# Varying a minibinder against ribonuclease VapC

The target is VapC, a ribonuclease from a family of toxins found in toxin–antitoxin systems.

Target sequence: MLGDTDVLIWNLRGNEQAAERLDDMRGFAVSAVTYMELVQGLRNKQEQQQLRRAMRYWEVELVHLHEGISARAAFLVESYALSHGMQMADAVIAATALELGITLLTANDRHYRHIDGLKIEIFRP

Starting minibinder, 65 residues: AGRMLAHMFGAVYDEKNERTRRLILDAGDEIYDAYEANGGKISDDELVRKFQAAIDEAKAEEAKQ

Predicted starting complex, target first:
């Protein structure tokens, strides 16, 4: 599964249901964009070290933006920016799930439900 | 160990005092290192209890100042 940024943030805010869900899917994928968004929310190097420990504990597969993902994300933005206000980070995350053929776990599907072929599972805290 | 990690992140997220945040993170480092040294055989319930005790001690030490 691909973990969306909002699910990881629920965990960083101490939500135990998010922690249990992440434990259950240990070895899950995360986009490099999600990782960058999480790091941007941290206040010091010690918090960054703890995030890296968590990623190692869950055996997170960090998915980089390769050409296929980048091209698909660009297409999604071109297709949906005017109609749905699609944001770059959401486009990269959706493109990653589509390229890998895996389900996206998100707490809110309003950014994704218009995308054909995207498999979505909703995390409810 | 996922529940202990969430408990630690939540305690740090809400804590406004930088020294207390550092003490909480230091306690988390120590407990997590013990968990790894034990081959990951410590239950989540025990890890959470150990971590909460460390948080409580850290806050009690801060309150003395």
């Amino acid at each position: 599964m691909l973990g969306d940024t909002d699910v990881l943030i629920w965990n960083l805010r101490g939500n135990e249901q998010a922690a249990e869900r992440l434990d259950d899917m240990r070895g899950f994928a995360v986009s490099a964009v999600t990782y960058m968004e999480l790091v941007q929310g941290l206040r010091n190097k010690q918090e960054q070290q703890q995030l890296r420990r968590a990623m190692r504990y869950w055996e997170v597969e960090l998915v980089h933006l390769h050409e296929g993902i980048s091209a698909r994300a660009a297409f999604l933005v071109e297709s949906y920016a005017l109609s749905h206000g699609m944001q770059m980070a959401d486009a990269v995350i959706a493109a990653t799930a589509l390229e890998l053929g895996i389900t996206l776990l998100t707490a809110n599907d309003r950014h994704y439900r218009h995308i054909d072929g995207l498999k979505i599972e909703i995390f409810r805290p | 160990a996922g529940r202990m990690l969430a408990h630690m992140f939540g305690a740090v997220y809400d804590e406004k005092n930088e020294r207390t945040r550092r003490l909480i993170l230091d306690a988390g480092d120590e407990i997590y290192d013990a968990y790894e040294a034990n081959g990951g055989k410590i239950s989540d319930d025990e890890l959470v209890r150990k971590f909460q005790a460390a948080i409580d001690e850290a806050k009690a030490e801060e309150a003395k100042q």

The site combined two largely helical stretches of the target. One ran from N11 to D23, with a loop at G14 and N15, and the other ran from the loop residue R43 to W58. The binder's first helix spanned both, while its second lay along target Q46, E47, Q50 and R53.

All structures and binding outcomes here were computed, not measured. Each round was compared with the baseline, the best design up to that point, and substitutions always refer to the binder.

## Round 1

V12Q + R21Q + L25N underperformed the starting design in silico and was dropped. Binder V12 had made a backbone hydrogen bond to target R43, binder R21 had rested against that same arginine, and binder L25 had lain across target Q46 and E47. Losing nonpolar surface may have outweighed any relief of repulsion between the arginines, but the variant could not be placed reliably.

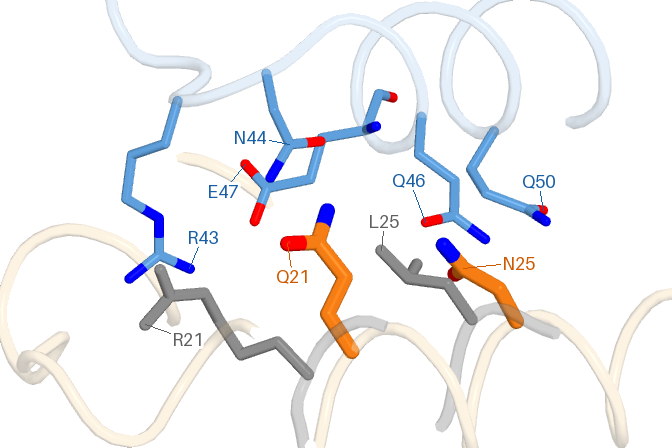
L25N and R21Q are overlaid on the earlier design's pose, with old side chains gray, new ones orange, and target R43, N44, Q46, E47 and Q50 blue. Throughout, dashed lines are the polar contacts of just the one model drawn; the text counts only contacts that most of the models share.

## Round 2

L5F gave a far better predicted binder and became the baseline. In the first helix, leucine had touched target A54 and Y57. Phenylalanine kept both and reached target R53, while binder L25 gained a backbone hydrogen bond to target Q50. The broader ring probably covered more of the nonpolar surface around the small alanine.

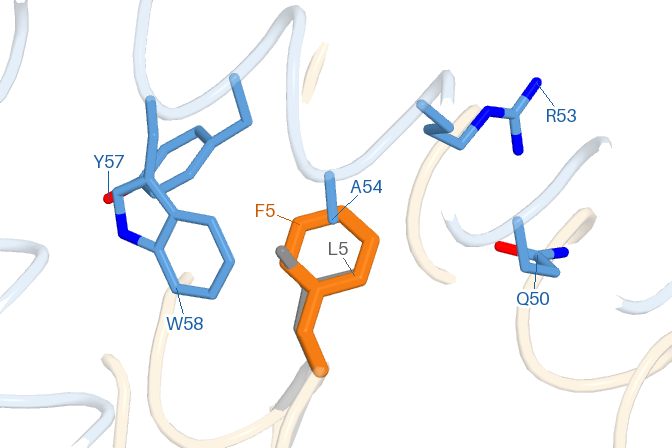
L5F is shown beside target R53, A54 and Y57.

## Round 3

A1S + A6D performed about the same as the baseline in silico and was not kept. Serine preserved the backbone hydrogen bond to target Y57 but lost the packing there. Binder D6 stayed on target G14 and added A19, though it sat near the like charge of target E16. Elsewhere, binder D14 gained a salt bridge to target R13 and binder L25 lost its hold on target Q50, so gains and losses may have cancelled.

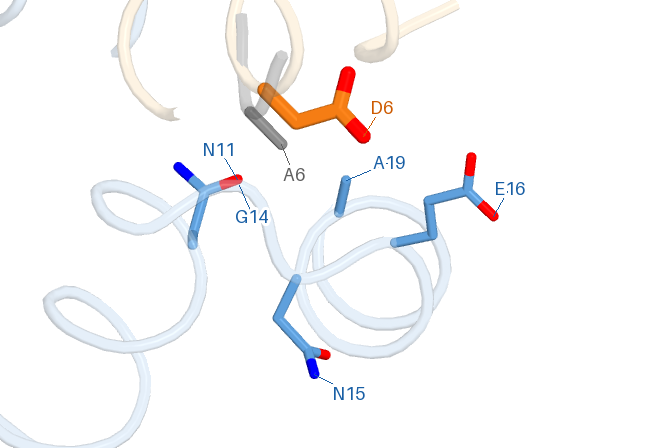
A6D is shown with target G14, E16 and A19.

## Round 4

G2W + L25Y underperformed by a wide margin in silico and was discarded. Binder G2 had made a backbone hydrogen bond to target D23, and binder L25 had fitted against target Q46, E47 and Q50. Either large aromatic could have crowded the interface, although no dependable structure emerged to show this.

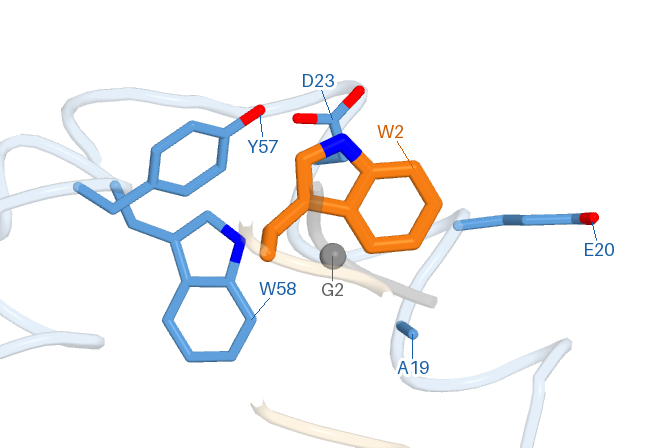
G2W is shown among target A19, E20, D23, Y57 and W58.

## Round 5

F5W + R22S + D29N outperformed the baseline in silico, and all three substitutions were carried forward. Tryptophan kept the phenylalanine's contacts and added target W58. In the second helix, S22 hydrogen-bonded to target Q46, which arginine had only grazed. Binder N29 hydrogen-bonded to target Q50 and R53 but gave up the salt bridge to R53, while binder E36 gained one. No single substitution could be credited.

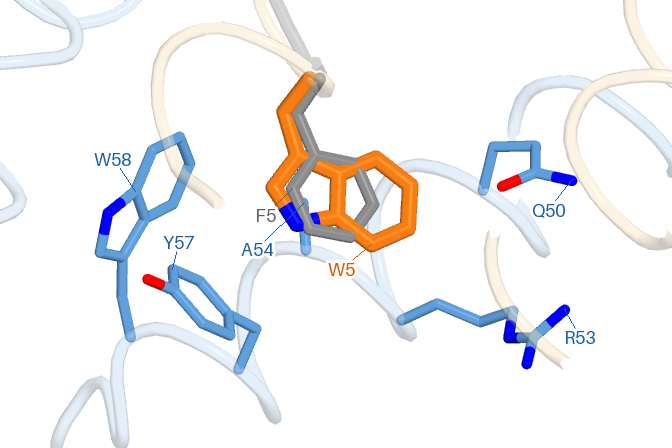
F5W is shown with target R53, A54, Y57 and W58.

## Round 6

With W5F + Y32M, the design was a better predicted binder and replaced the baseline. Restoring phenylalanine gave up target W58, suggesting that this contact was dispensable. Methionine lay against target R53 as tyrosine had, and binder N29 gained a backbone hydrogen bond to that arginine. A flexible methionine may suit the arginine's aliphatic stem, though its effect was not isolated.

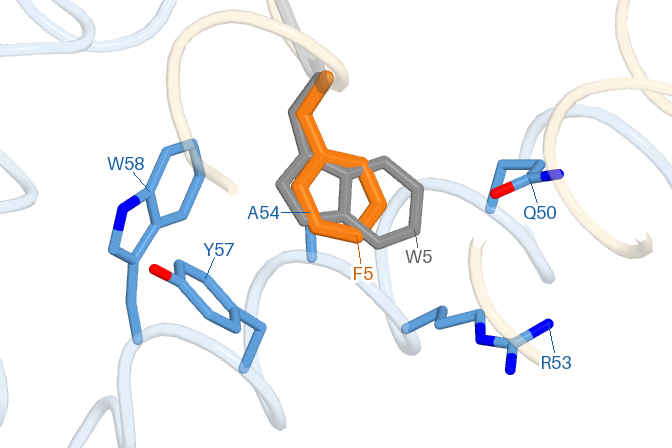
W5F is shown beside target R53, A54, Y57 and W58.

## Round 7

L25F made a poorer predicted binder, so leucine stayed. The ring still touched target Q46, E47 and Q50, but the backbone hydrogen bond to Q50 disappeared. Binder F9, V12 and R21 also lost their packing against target L51, E47 and R43, respectively. The extra bulk seemed to prop neighbouring parts of the interface apart.

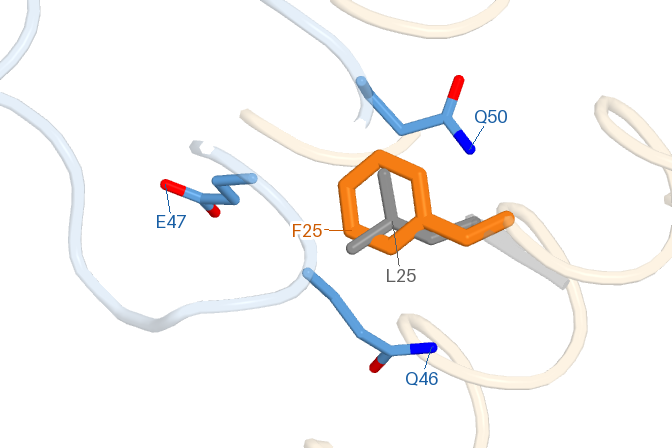
L25F is shown against target Q46, E47 and Q50.

## Round 8

E15D + N29D underperformed in silico and was set aside. Binder position 15, in a loop, only brushed target R43 with either acid. Aspartate at 29 kept the hydrogen bond to target Q50 and restored the salt bridge to target R53. These apparently favorable contacts did not explain the decline.

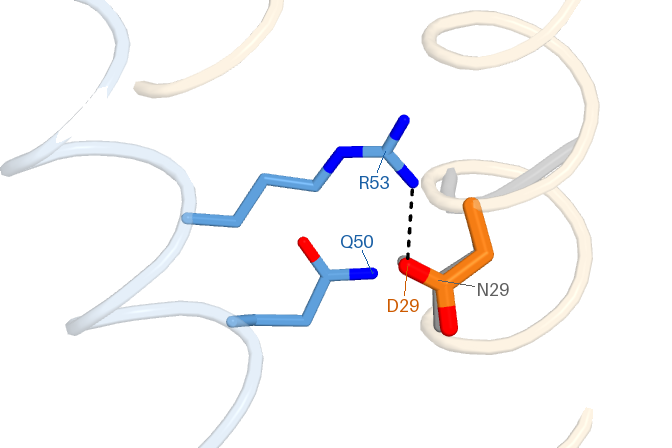
N29D is shown with target Q50 and R53.

## Round 9

R3D + F5I produced a far poorer predicted binder and was rejected. Binder R3 had formed a salt bridge with target E16 and touched E20, so aspartate would bring negative charge to an acidic patch. Branched isoleucine would also lack the flat face that F5 laid on target R53, A54 and Y57. Both explanations were tentative, since the variant's placement was uncertain.

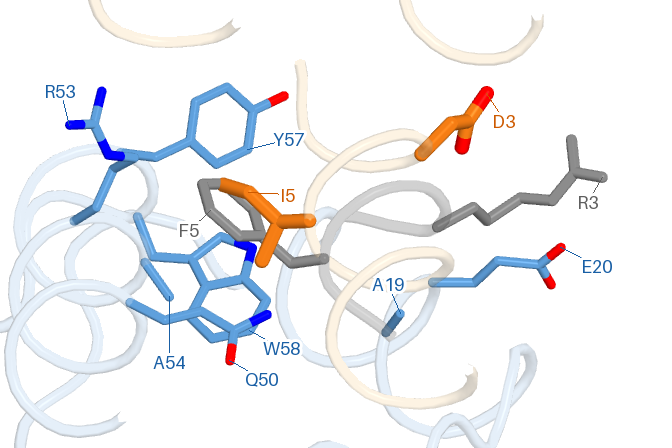
F5I and R3D are shown with target E20, R53, A54 and Y57.

## Round 10

F5E + S22T underperformed heavily in silico, leaving the baseline unchanged. Glutamate put a charge where the ring had covered target A54 and Y57, which would be costly to bury. Threonine kept a hydroxyl but added a methyl group where serine had hydrogen-bonded to target Q46. Losing the ring seemed the likelier cause, but there was no reliable complex to inspect.

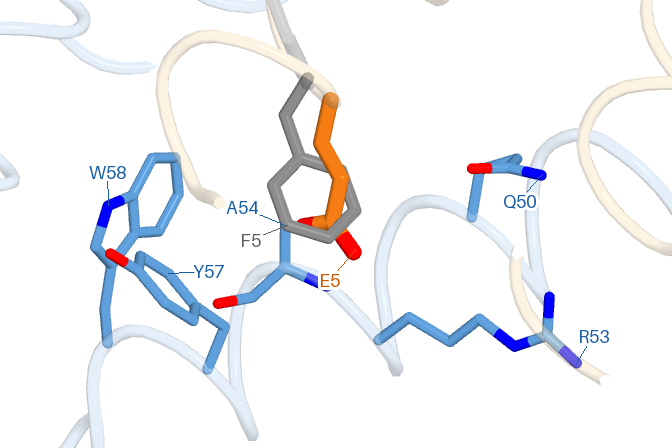
F5E is shown beside target R53, A54 and Y57.

## Round 11

The F5L + M32Y variant was a much poorer predicted binder and was not retained. Binder F5 and M32 had both leaned on target R53, and their replacements could not be located with confidence. Leucine and tyrosine were the starting residues, now combined with binder S22 and N29. The result agreed with the preference for phenylalanine in round 2, although position 32 may also have contributed.

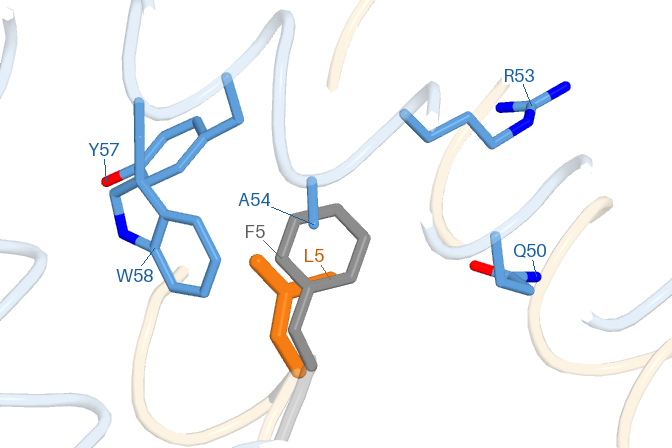
F5L is shown with target R53, A54 and Y57.

## Round 12

N29D + N38S outperformed the baseline in silico and took its place. Binder D29 exchanged a neutral hydrogen bond to target R53 for a salt bridge and kept its bond to target Q50. Position 38 had no steady target contact before or after. Charge pairing may have helped, but N29D made the same contacts in round 8 with the opposite outcome, so the accompanying substitutions appeared to matter.

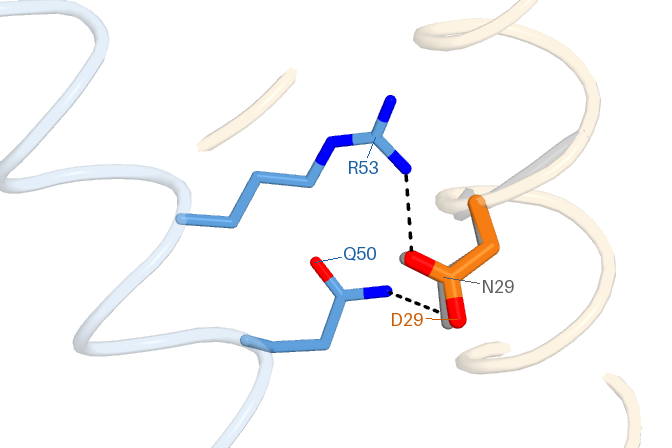
N29D is shown beside target Q50 and R53.

## Round 13

V12M + D33W greatly underperformed in silico and was dropped. Methionine reproduced valine's contacts with target R43 and E47. Tryptophan, however, lost the salt bridge from binder D33 to target R53 and found no lasting partner. Binder E36 also lost its bridge to R53, and binder D29 its hydrogen bond to target Q50, pointing to disruption of this acidic cluster as a plausible cause.

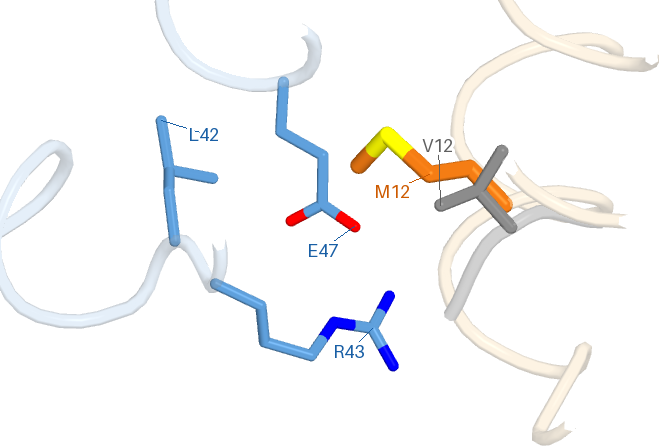
V12M is shown with target L42, R43 and E47.

## Round 14

Y13R + L25F yielded a far poorer predicted binder, and neither substitution was kept. Binder Y13 had rested against target R13. The new arginine kept that contact and made a backbone hydrogen bond to target R43, but brought two positive charges together. Binder F25 again lacked the backbone bond to target Q50, and packing by binder F9, V12 and R21 diminished. Repulsion may have compounded the penalty seen in round 7.

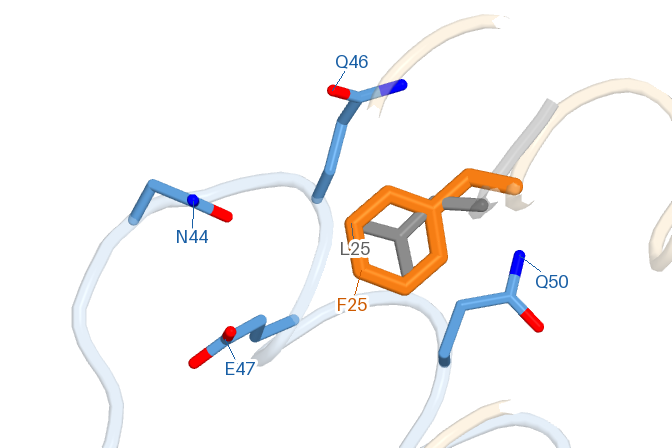
L25F is shown among target N44, Q46, E47 and Q50.

## Round 15

F51M was a better predicted binder and became the baseline. Neither side chain at this third-helix position made steady contact with the target, yet binder H7 gained a hydrogen bond and packing with target E16. Methionine may have adjusted how the binder's helices fitted together, but the contacts did not establish a mechanism.

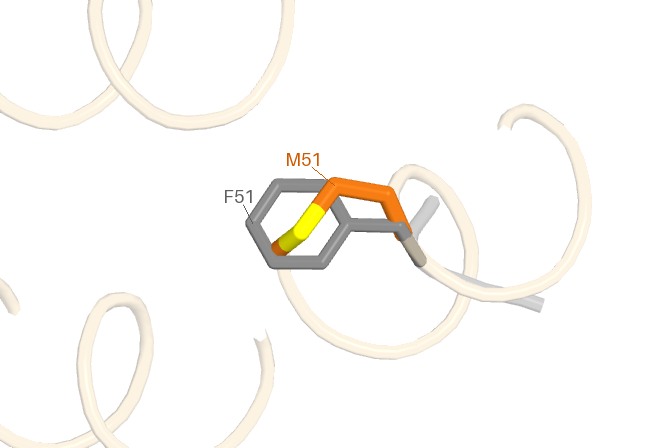
F51M is shown with no target residue close enough to draw.

## Round 16

A6D + G10S underperformed sharply in silico and was discarded. Binder D6 kept target G14, touched A19 and hydrogen-bonded to the target's N15 backbone. Serine, though, lost the backbone-to-backbone hydrogen bond between binder G10 and target L12, and binder H7 let go of target E16. Since A6D had been tolerated in round 3, albeit in another background, adding a side chain at position 10 was the stronger suspect.

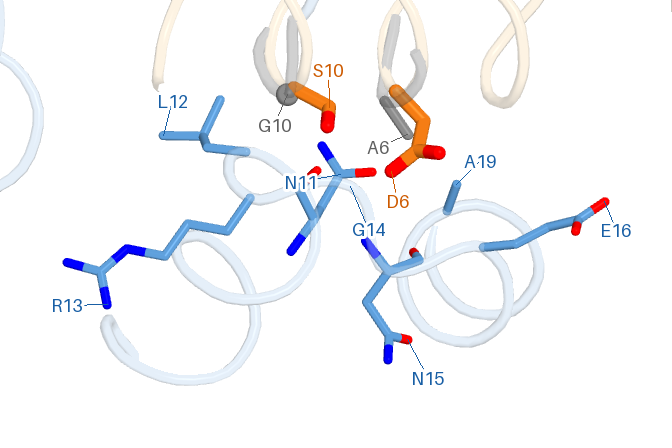
A6D and G10S are shown with target L12, R13, G14, N15, E16 and A19.

## Round 17

I55V left predicted binding essentially unchanged, and the baseline kept isoleucine. Neither residue at this third-helix position steadily touched the target. Binder H7 lost its contacts with target E16 at no evident cost, which cautioned against crediting them for the gain in round 15.

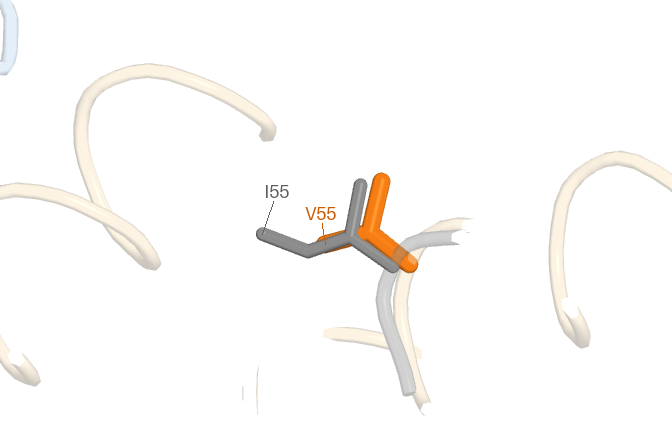
I55V is shown with no target residue within drawing distance.

## Round 18

A6R made a much poorer predicted binder and was rejected. Where alanine had touched only target G14, arginine also reached N15, E16 and A19. Meanwhile, binder G2 lost its backbone hydrogen bond to target D23, and binder R3 lost both target E16 and E20. The long side chain apparently gained its contacts by displacing more useful ones.

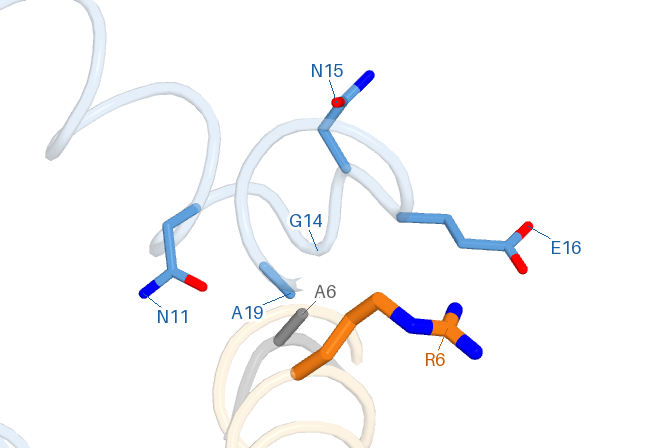
A6R is shown beside target G14, N15, E16 and A19.

## The final design and what VapC favors

The best design was the baseline set in round 15, a far better predicted binder than the start. It differed from the start by L5F + R22S + Y32M + N38S + F51M.

Final sequence: AGRMFAHMFGAVYDEKNERTRSLILDAGDEIMDAYEASGGKISDDELVRKMQAAIDEAKAEEAKQ

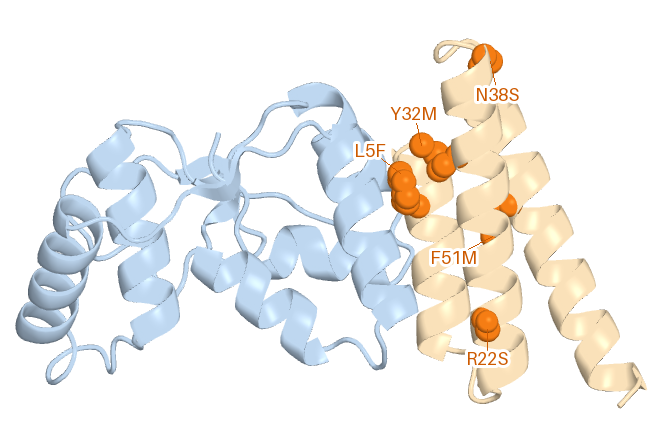
The whole final complex is shown with the target pale blue, the binder pale orange, and side chains that differ from the start as orange spheres.

The predictions most clearly favored an aromatic residue at binder position 5, against target R53, A54 and Y57. Phenylalanine served well, and tryptophan was also accommodated. Nearby, binder F9 joined the two halves of the site by touching target L12 and L51, although it was never varied. At binder position 25, leucine suited target Q46, E47 and Q50 better than phenylalanine did.

Around this core, the favored design surrounded target R53 with the binder's acidic D29, D33 and E36 and its nonpolar M32. Binder S22 and D26 offered hydrogen bonds to target Q46, and binder R3 paired with target E16. Support for these choices came from contacts and combined substitutions, so it was less direct. Methionine at binder position 51 helped from outside the interface.

The predictions also favored keeping the binder's small G2, A6 and G10 where its first helix approached the target closely. They argued against losing the ring at position 5 or placing arginine at 6 or an aromatic at 25 and, more tentatively, against an acid at 3, a positive charge at 13 or removal of the acid at 33.